# Nanobody mutations at a loop and helix surface of a large polyvalent protein-associated domain-containing protein

The surface covered by the binder consisted of a loop near the start of the target chain, the end of a later helix, and the loop following that helix. The target was a large polyvalent protein-associated domain-containing protein, possibly a single domain of it, and the binder was a 115-residue nanobody.

Target sequence: MYEDFRVVDKWTGEQLHCVWKATIVAIATRHADATDIRFDVNGRPMWIAMPNVAWVQMKRSTGYVITDYSAAQAAGRYLKTIVENGYDNGREMYTMTVEEVLTNVKAVVDQAGSTLNLPPLPVINNDVKPEEYAGHLPAEG

Starting nanobody, numbered sequentially along the chain: QLQLVESGGGLVQAGGSMRLSCAASRNVRLDIMGWHRQAPGKQRELVAKISDGSTTYADSVKGRFTISRDNTKNTVYLQMNSLKVEDTAVYYCAAVAESEPKMYWGQGTQVTVSS

Co-folded model of the target and the binder:
Amino acid sequence: MYEDFRVVDKWTGEQLHCVWKATIVAIATRHADATDIRFDVNGRPMWIAMPNVAWVQMKRSTGYVITDYSAAQAAGRYLKTIVENGYDNGREMYTMTVEEVLTNVKAVVDQAGSTLNLPPLPVINNDVKPEEYAGHLPAEG
Amino acid sequence: QLQLVESGGGLVQAGGSMRLSCAASRNVRLDIMGWHRQAPGKQRELVAKISDGSTTYADSVKGRFTISRDNTKNTVYLQMNSLKVEDTAVYYCAAVAESEPKMYWGQGTQVTVSS
Repeated sequence: MYEDFRVVDKWTGEQLHCVWKATIVAIATRHADATDIRFDVNGRPMWIAMPNVAWVQMKRSTGYVITDYSAAQAAGRYLKTIVENGYDNGREMYTMTVEEVLTNVKAVVDQAGSTLNLPPLPVINNDVKPEEYAGHLPAEG
Repeated sequence: QLQLVESGGGLVQAGGSMRLSCAASRNVRLDIMGWHRQAPGKQRELVAKISDGSTTYADSVKGRFTISRDNTKNTVYLQMNSLKVEDTAVYYCAAVAESEPKMYWGQGTQVTVSS
């Protein structure tokens, strides 16, 4: 759903066409390791950086292992949100927080799961670290 | 509650200049501020917006209008030079606050450019 979509820019009212183009695992030399997901937005490149540590925390919090597809969908959902809420200020790259990754991954996985009549992922409590959430974390393994 | 208050509008002759101001009612962090306008019988359009790292202008005003801001006062300005009759419109201040996913609008100020 969020790999090829349209969104209305909050500032201009213009409909923008957003298309997922690439996923690149960037091993940062000067910042935290991230997976960088590139979109084309009406001919402008826009990169969404997802901190790699979010993969570990998502598995610990919900049992779900983020895939390349669900990462791209989560990044697309985030991009749609920042454009339609007026937060796009012309930057080439926006970096998601870990909490934003968890929220968007859960949303897109739950959306796909509801189409397949699957139960939603467990609720994410941002005030509790994943390793402290004993009742719903998957076994180490 | 964030309120935006515009000032500086009025009547000006073509070729003239005018400066619009817009101040926020409380000291909150505003990520992006800007101006829209709506001419009689037309759709509202973006005139200019400003953030920490960039400015954006409508093609029709490039080179004639300059947007600037004073972050210490949460105030945005629009300097309008070489005004044309087609710039006649109600000008609205707009802002997006960091803490809320919401665009705030002022009540508007009339700019009338006479030939």

Initially, binder residues I32, H36, L46, K49, A94, V96 and M103 surrounded target W11. The backbone of CDR3, the third binding loop, formed hydrogen bonds to target Y87, and CDR2 met target D88 and N89. All structures and outcomes described here came from computation rather than measurement. Each mutant was built on, and compared with, the current lead.

## I32F, S51L and V96S

For this mutant, the predicted outcome was a large loss of affinity. Binder I32 and V96 had both lain against target W11 and Y87, and binder S51 against target N89. The mutant could not be placed reliably on the target. Crowding by phenylalanine or loss of the nonpolar valine may have contributed.

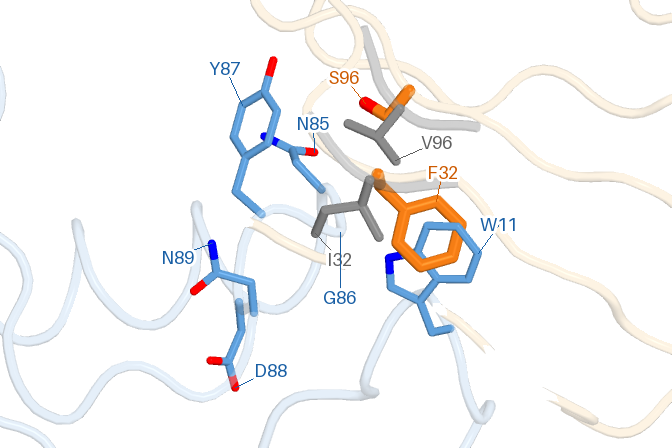
I32F and V96S near target W11, Y87 and N89, with old side chains gray, new ones orange and target residues blue. Only one of the repeated predictions is pictured each time, with dashes for its possible hydrogen bonds; the text goes by what most predictions agree on, which may be fewer bonds.

## I32L and M103D

These mutations were predicted to weaken affinity greatly. Binder I32 and M103 had both touched target W11, with M103 also reaching target K10. No dependable complex emerged. Aspartate probably suited the aromatic ring less than methionine did, although the altered branching of leucine could also have mattered.

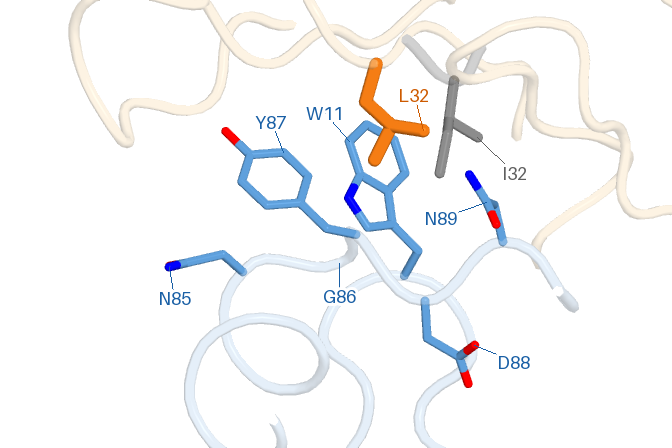
I32L near target W11, Y87 and N89.

## S51R, A97W and M103Q

In the prediction, this variant looked like a far worse binder than the current lead. Two small binder residues became bulky: S51, beside target N89, and A97, whose backbone bonded to target Y87. Glutamine also added polarity where methionine had met target W11. The binding mode was uncertain, leaving the cause unresolved.

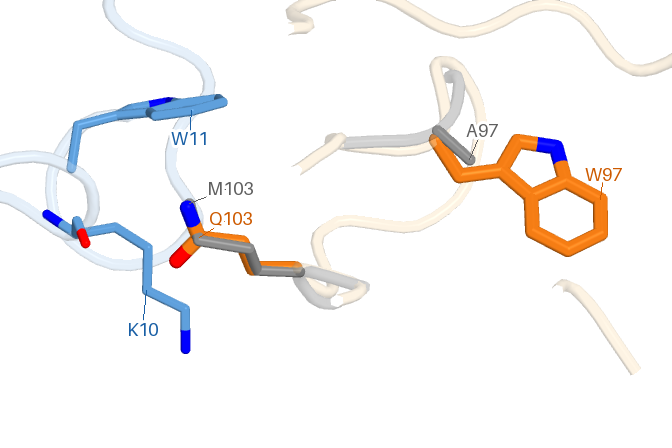
M103Q and A97W with target K10 and W11.

## I32Y, E100I and M103S

The computed outcome was a large drop in affinity, with no credible bound arrangement. Binder E100 had held target Y87 through its backbone, which isoleucine could in principle also do. Likelier explanations lay beside target W11, where tyrosine added bulk and serine removed the long nonpolar side chain of methionine.

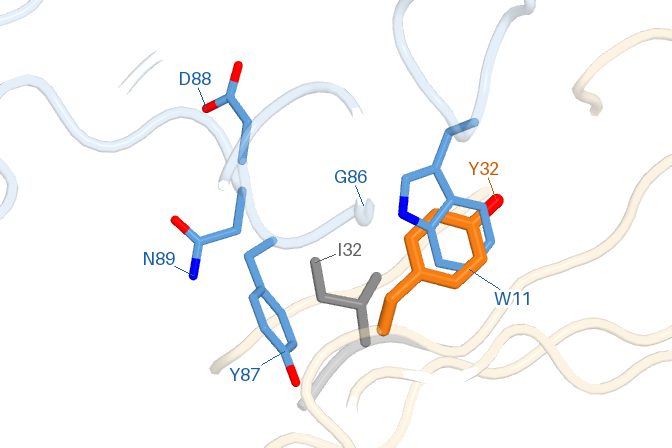
I32Y near target W11, G86 and Y87.

## T55P and A97S

This pair was predicted to improve affinity for the target, and the mutant became the current lead. Binder position 55 in CDR2 made no persistent contact before or after, and S97 kept the backbone hydrogen bond to target Y87. Binder S54 lost its bond to the backbone of target N89. These contacts did not explain the gain.

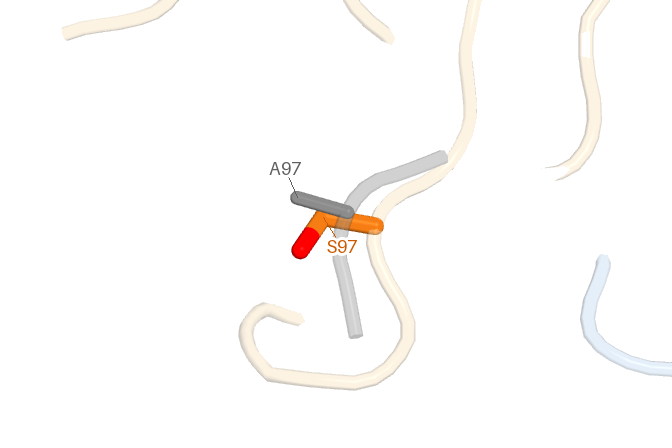
A97S, with no target residue near enough to be drawn.

## V28I, E98I and P101D

As modelled, this variant looked like a far better binder than the current lead, and all three mutations were carried forward. In CDR3, E98 had only grazed target Y87, whereas I98 rested against T81 and N85 on the target helix. Binder D101 exchanged the proline's contact with target N85 for a salt bridge to target K10, despite lying near the similarly charged target E84. Binder position 28 stayed out of steady contact.

Nearby, binder K49 gained a hydrogen bond to the backbone of target G86, and target Y87 met binder S51 instead of I32 and V96. The new helix packing and charge pairing plausibly drove the gain, but neither was tested alone.

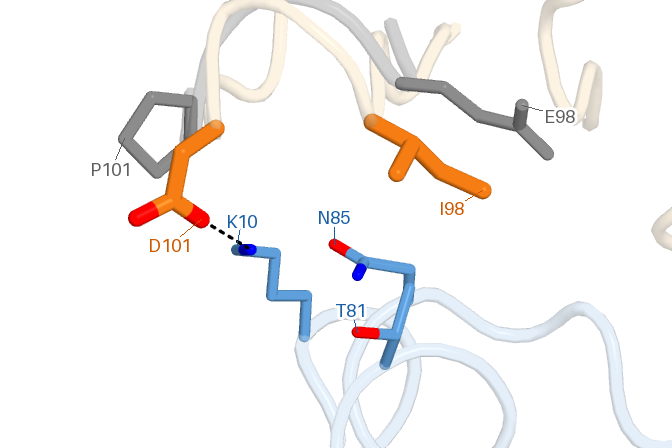
P101D and E98I with target K10, T81 and N85.

## K49Q, A94I and M103D

For these mutations, the prediction was a large loss of affinity. All three original residues had contacted target W11, and binder K49 had also bonded to the backbone of target G86 and D88. No reliable placement was found, possibly because the pocket around the tryptophan changed in both shape and charge.

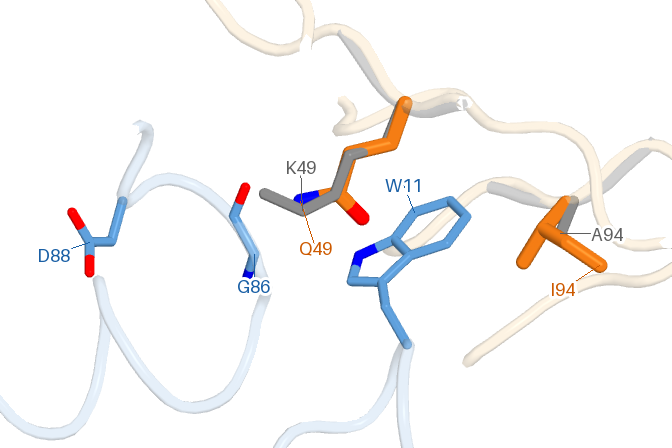
K49Q and A94I with target W11, G86 and D88.

## I32T, K49D and I98Y

This combination was expected to weaken affinity sharply, and its position on the target was unresolved. An aspartate side chain could not donate the hydrogen bonds that binder K49 had supplied to the target backbone. The mutant also replaced the isoleucines lying against target W11 and G86 and against target T81 and N85.

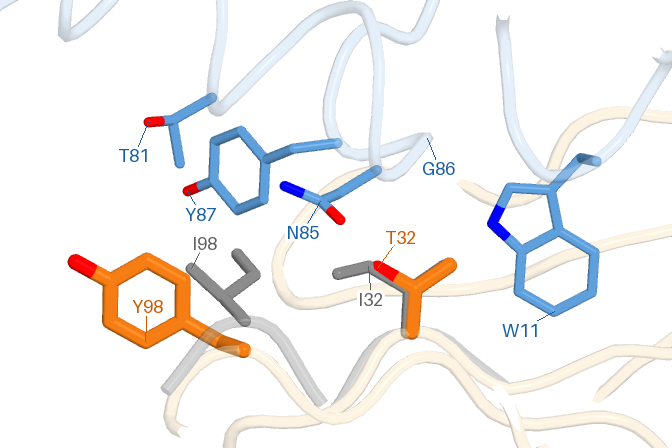
I98Y and I32T with target W11, T81, N85 and G86.

## S54G and A94V

This variant looked like neither a better nor a worse binder in the prediction, so the current lead was kept. Framework V94 touched target W11 as alanine had, suggesting room for a slightly larger side chain. The backbone hydrogen bond to target N89 moved from binder position 54 to G53. Binder K49 lost its bond to target D88, perhaps offset by binder D101 no longer lying near target E84.

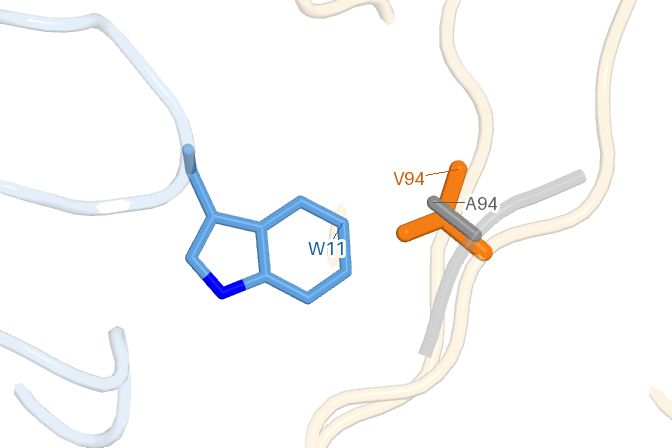
A94V beside target W11.

## L30N, T56S and D101G

The predicted outcome was a steep fall in affinity. Binder G101 lost the salt bridge to target K10 and made no lasting contact in its place. Binder L30 had lacked steady contacts and T56 had only brushed target N89, so the missing charge pair was the simplest explanation. Binder D52 also lost its hydrogen bond and packing with target Y87.

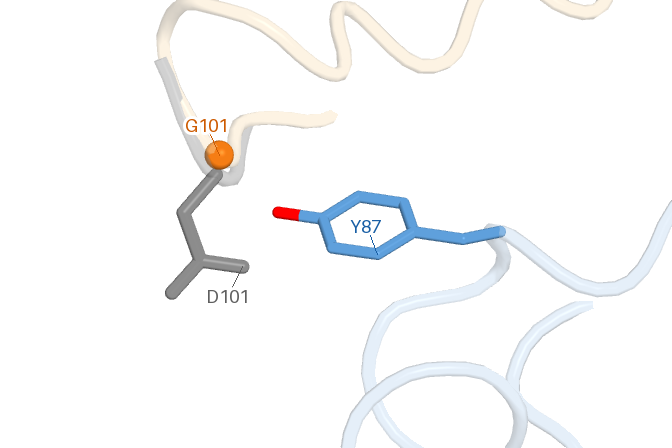
D101G, shown with target Y87.

## I32V, S54A and I98L

These mutations were predicted to leave affinity about as it was, and were not retained. Binder V32 kept contact with target W11 and G86, binder L98 kept target T81 and N85, and both reached target Y87. Similar aliphatic side chains thus seemed acceptable at both sites. Hydrogen bonds from binder positions 52 and 54 to target Y87 and N89, respectively, disappeared without evident net cost.

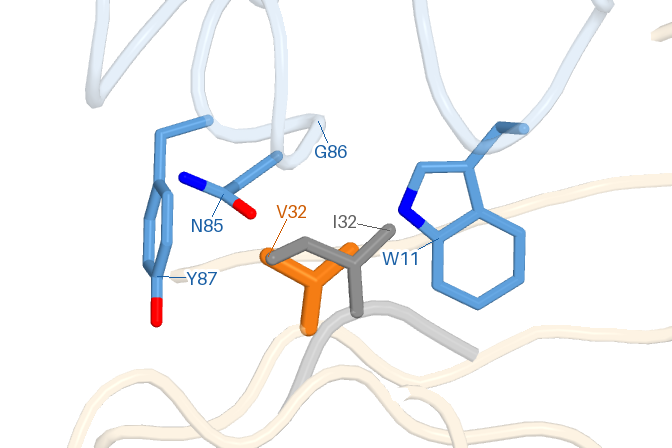
I32V near target W11, G86 and Y87.

## S51G and D101G

In the modelling, this variant looked like a worse binder than the current lead. Binder G51 no longer rested against target Y87, and G101 made a backbone hydrogen bond to target K10 in place of the salt bridge. That bond apparently failed to compensate for the losses, which included bonds from binder K49 to target D88 and from binder D52 to target Y87.

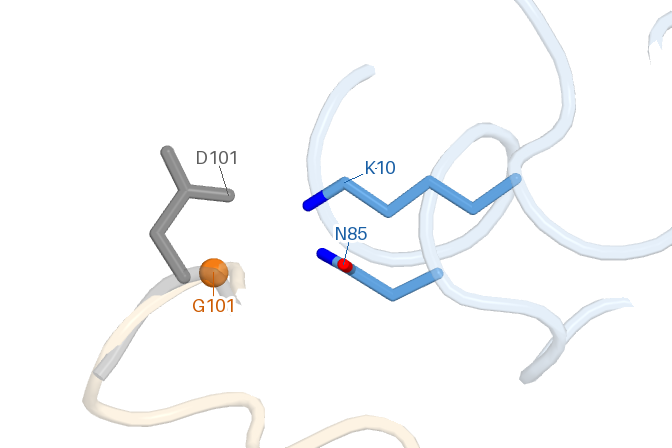
D101G with target K10 and N85.

## K49S, S51D and D101G

For this mutant, a large loss of affinity was computed, and no trustworthy complex formed. It removed the lysine that bonded to the backbone of target G86 and D88, along with the aspartate paired with target K10. It also put a negative charge where binder S51 had met target Y87, potentially unfavorable near target D88.

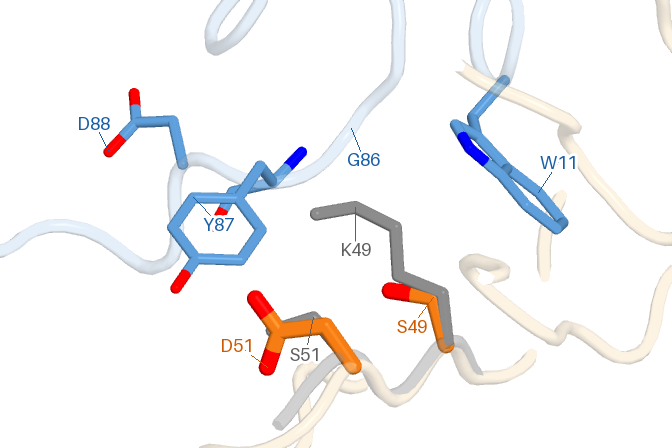
K49S and S51D with target W11, G86, Y87 and D88.

## I32T, S51M and I98S

These changes were predicted to weaken affinity severely. Binder T32 still touched target W11 and bonded to the backbone of target G86, while binder M51 kept contact with target Y87. Binder S98 gave up packing against target T81 and N85 for a backbone bond to target Y87, and binder K49 lost both bonds to the target backbone. New polar contacts seemingly could not replace these interactions.

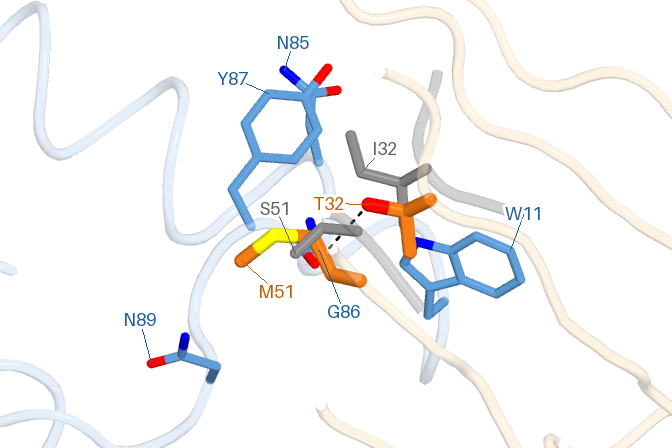
I32T and S51M near target W11, G86 and Y87.

## K49V, S54G and A94G

This variant looked like a far worse binder in the prediction, with no well-defined binding mode. Valine lacked the amino group through which binder K49 held the target loop, and G94 lacked the methyl group that had touched target W11. Because S54G had been tolerated alongside A94V, those two changes were the likelier causes.

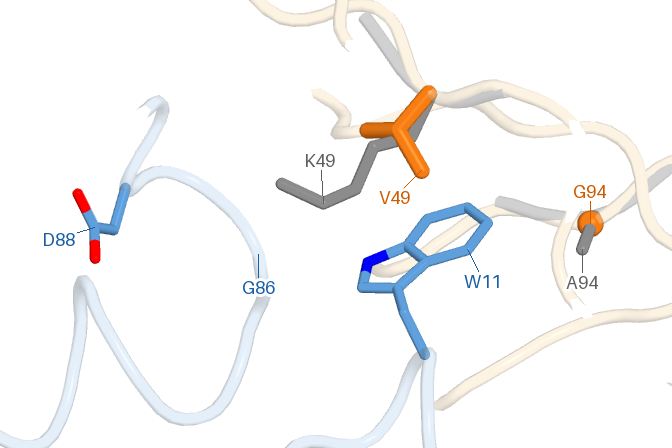
K49V and A94G with target W11, G86 and D88.

## G53D, S54V and K102E

The predicted outcome was a loss of affinity. Binder V54 lay against target N89 without the earlier backbone hydrogen bond, D53 lost the glycine's faint contact there, and position 102 made no steady contact in either form. Binder D52 also released target Y87. Similar losses had been tolerated earlier, so the contacts did not clearly explain the decline.

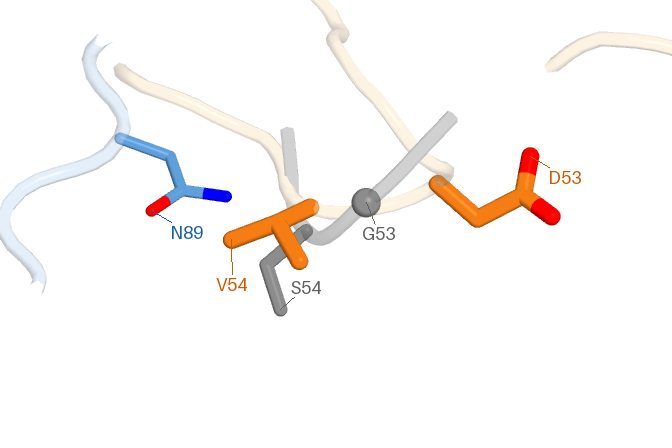
S54V and G53D beside target N89.

## The final design and the target's preferences

The best design carried V28I, T55P, A97S, E98I and P101D. It was predicted to bind far better than the starting nanobody, with moderate confidence in the modelled interface.

Final sequence: QLQLVESGGGLVQAGGSMRLSCAASRNIRLDIMGWHRQAPGKQRELVAKISDGSPTYADSVKGRFTISRDNTKNTVYLQMNSLKVEDTAVYYCAAVSISEDKMYWGQGTQVTVSS

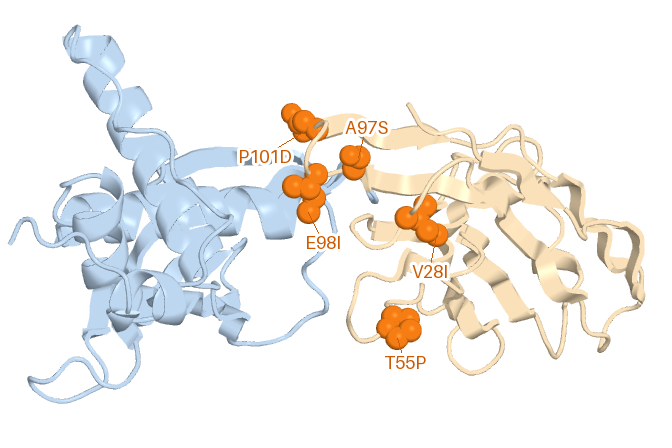
The final complex, with the target pale blue, the binder pale orange and side chains that differ from the start as orange spheres.

The predictions favored a largely nonpolar pocket around target W11, built from binder I32, H36, L46, K49, A94, V96 and M103. Valine was tolerated at binder positions 32 and 94. Lysine appeared to suit position 49 because it could both lie against the ring and donate hydrogen bonds to the backbone of target G86 and D88. In CDR3, the favored residues were isoleucine or leucine at 98, against target T81 and N85, and aspartate at 101, opposite target K10. In CDR2, they were serine at 51, beside target Y87, and a small residue at 54, beside target N89.

Every mutant that replaced binder K49, S51, D101 or M103 was predicted to bind less well. So were those with an aromatic residue, leucine or threonine at 32, isoleucine or glycine at 94, or serine or tyrosine at 98. The predictions favored avoiding these changes, although each came with other mutations and its individual cost remained unknown.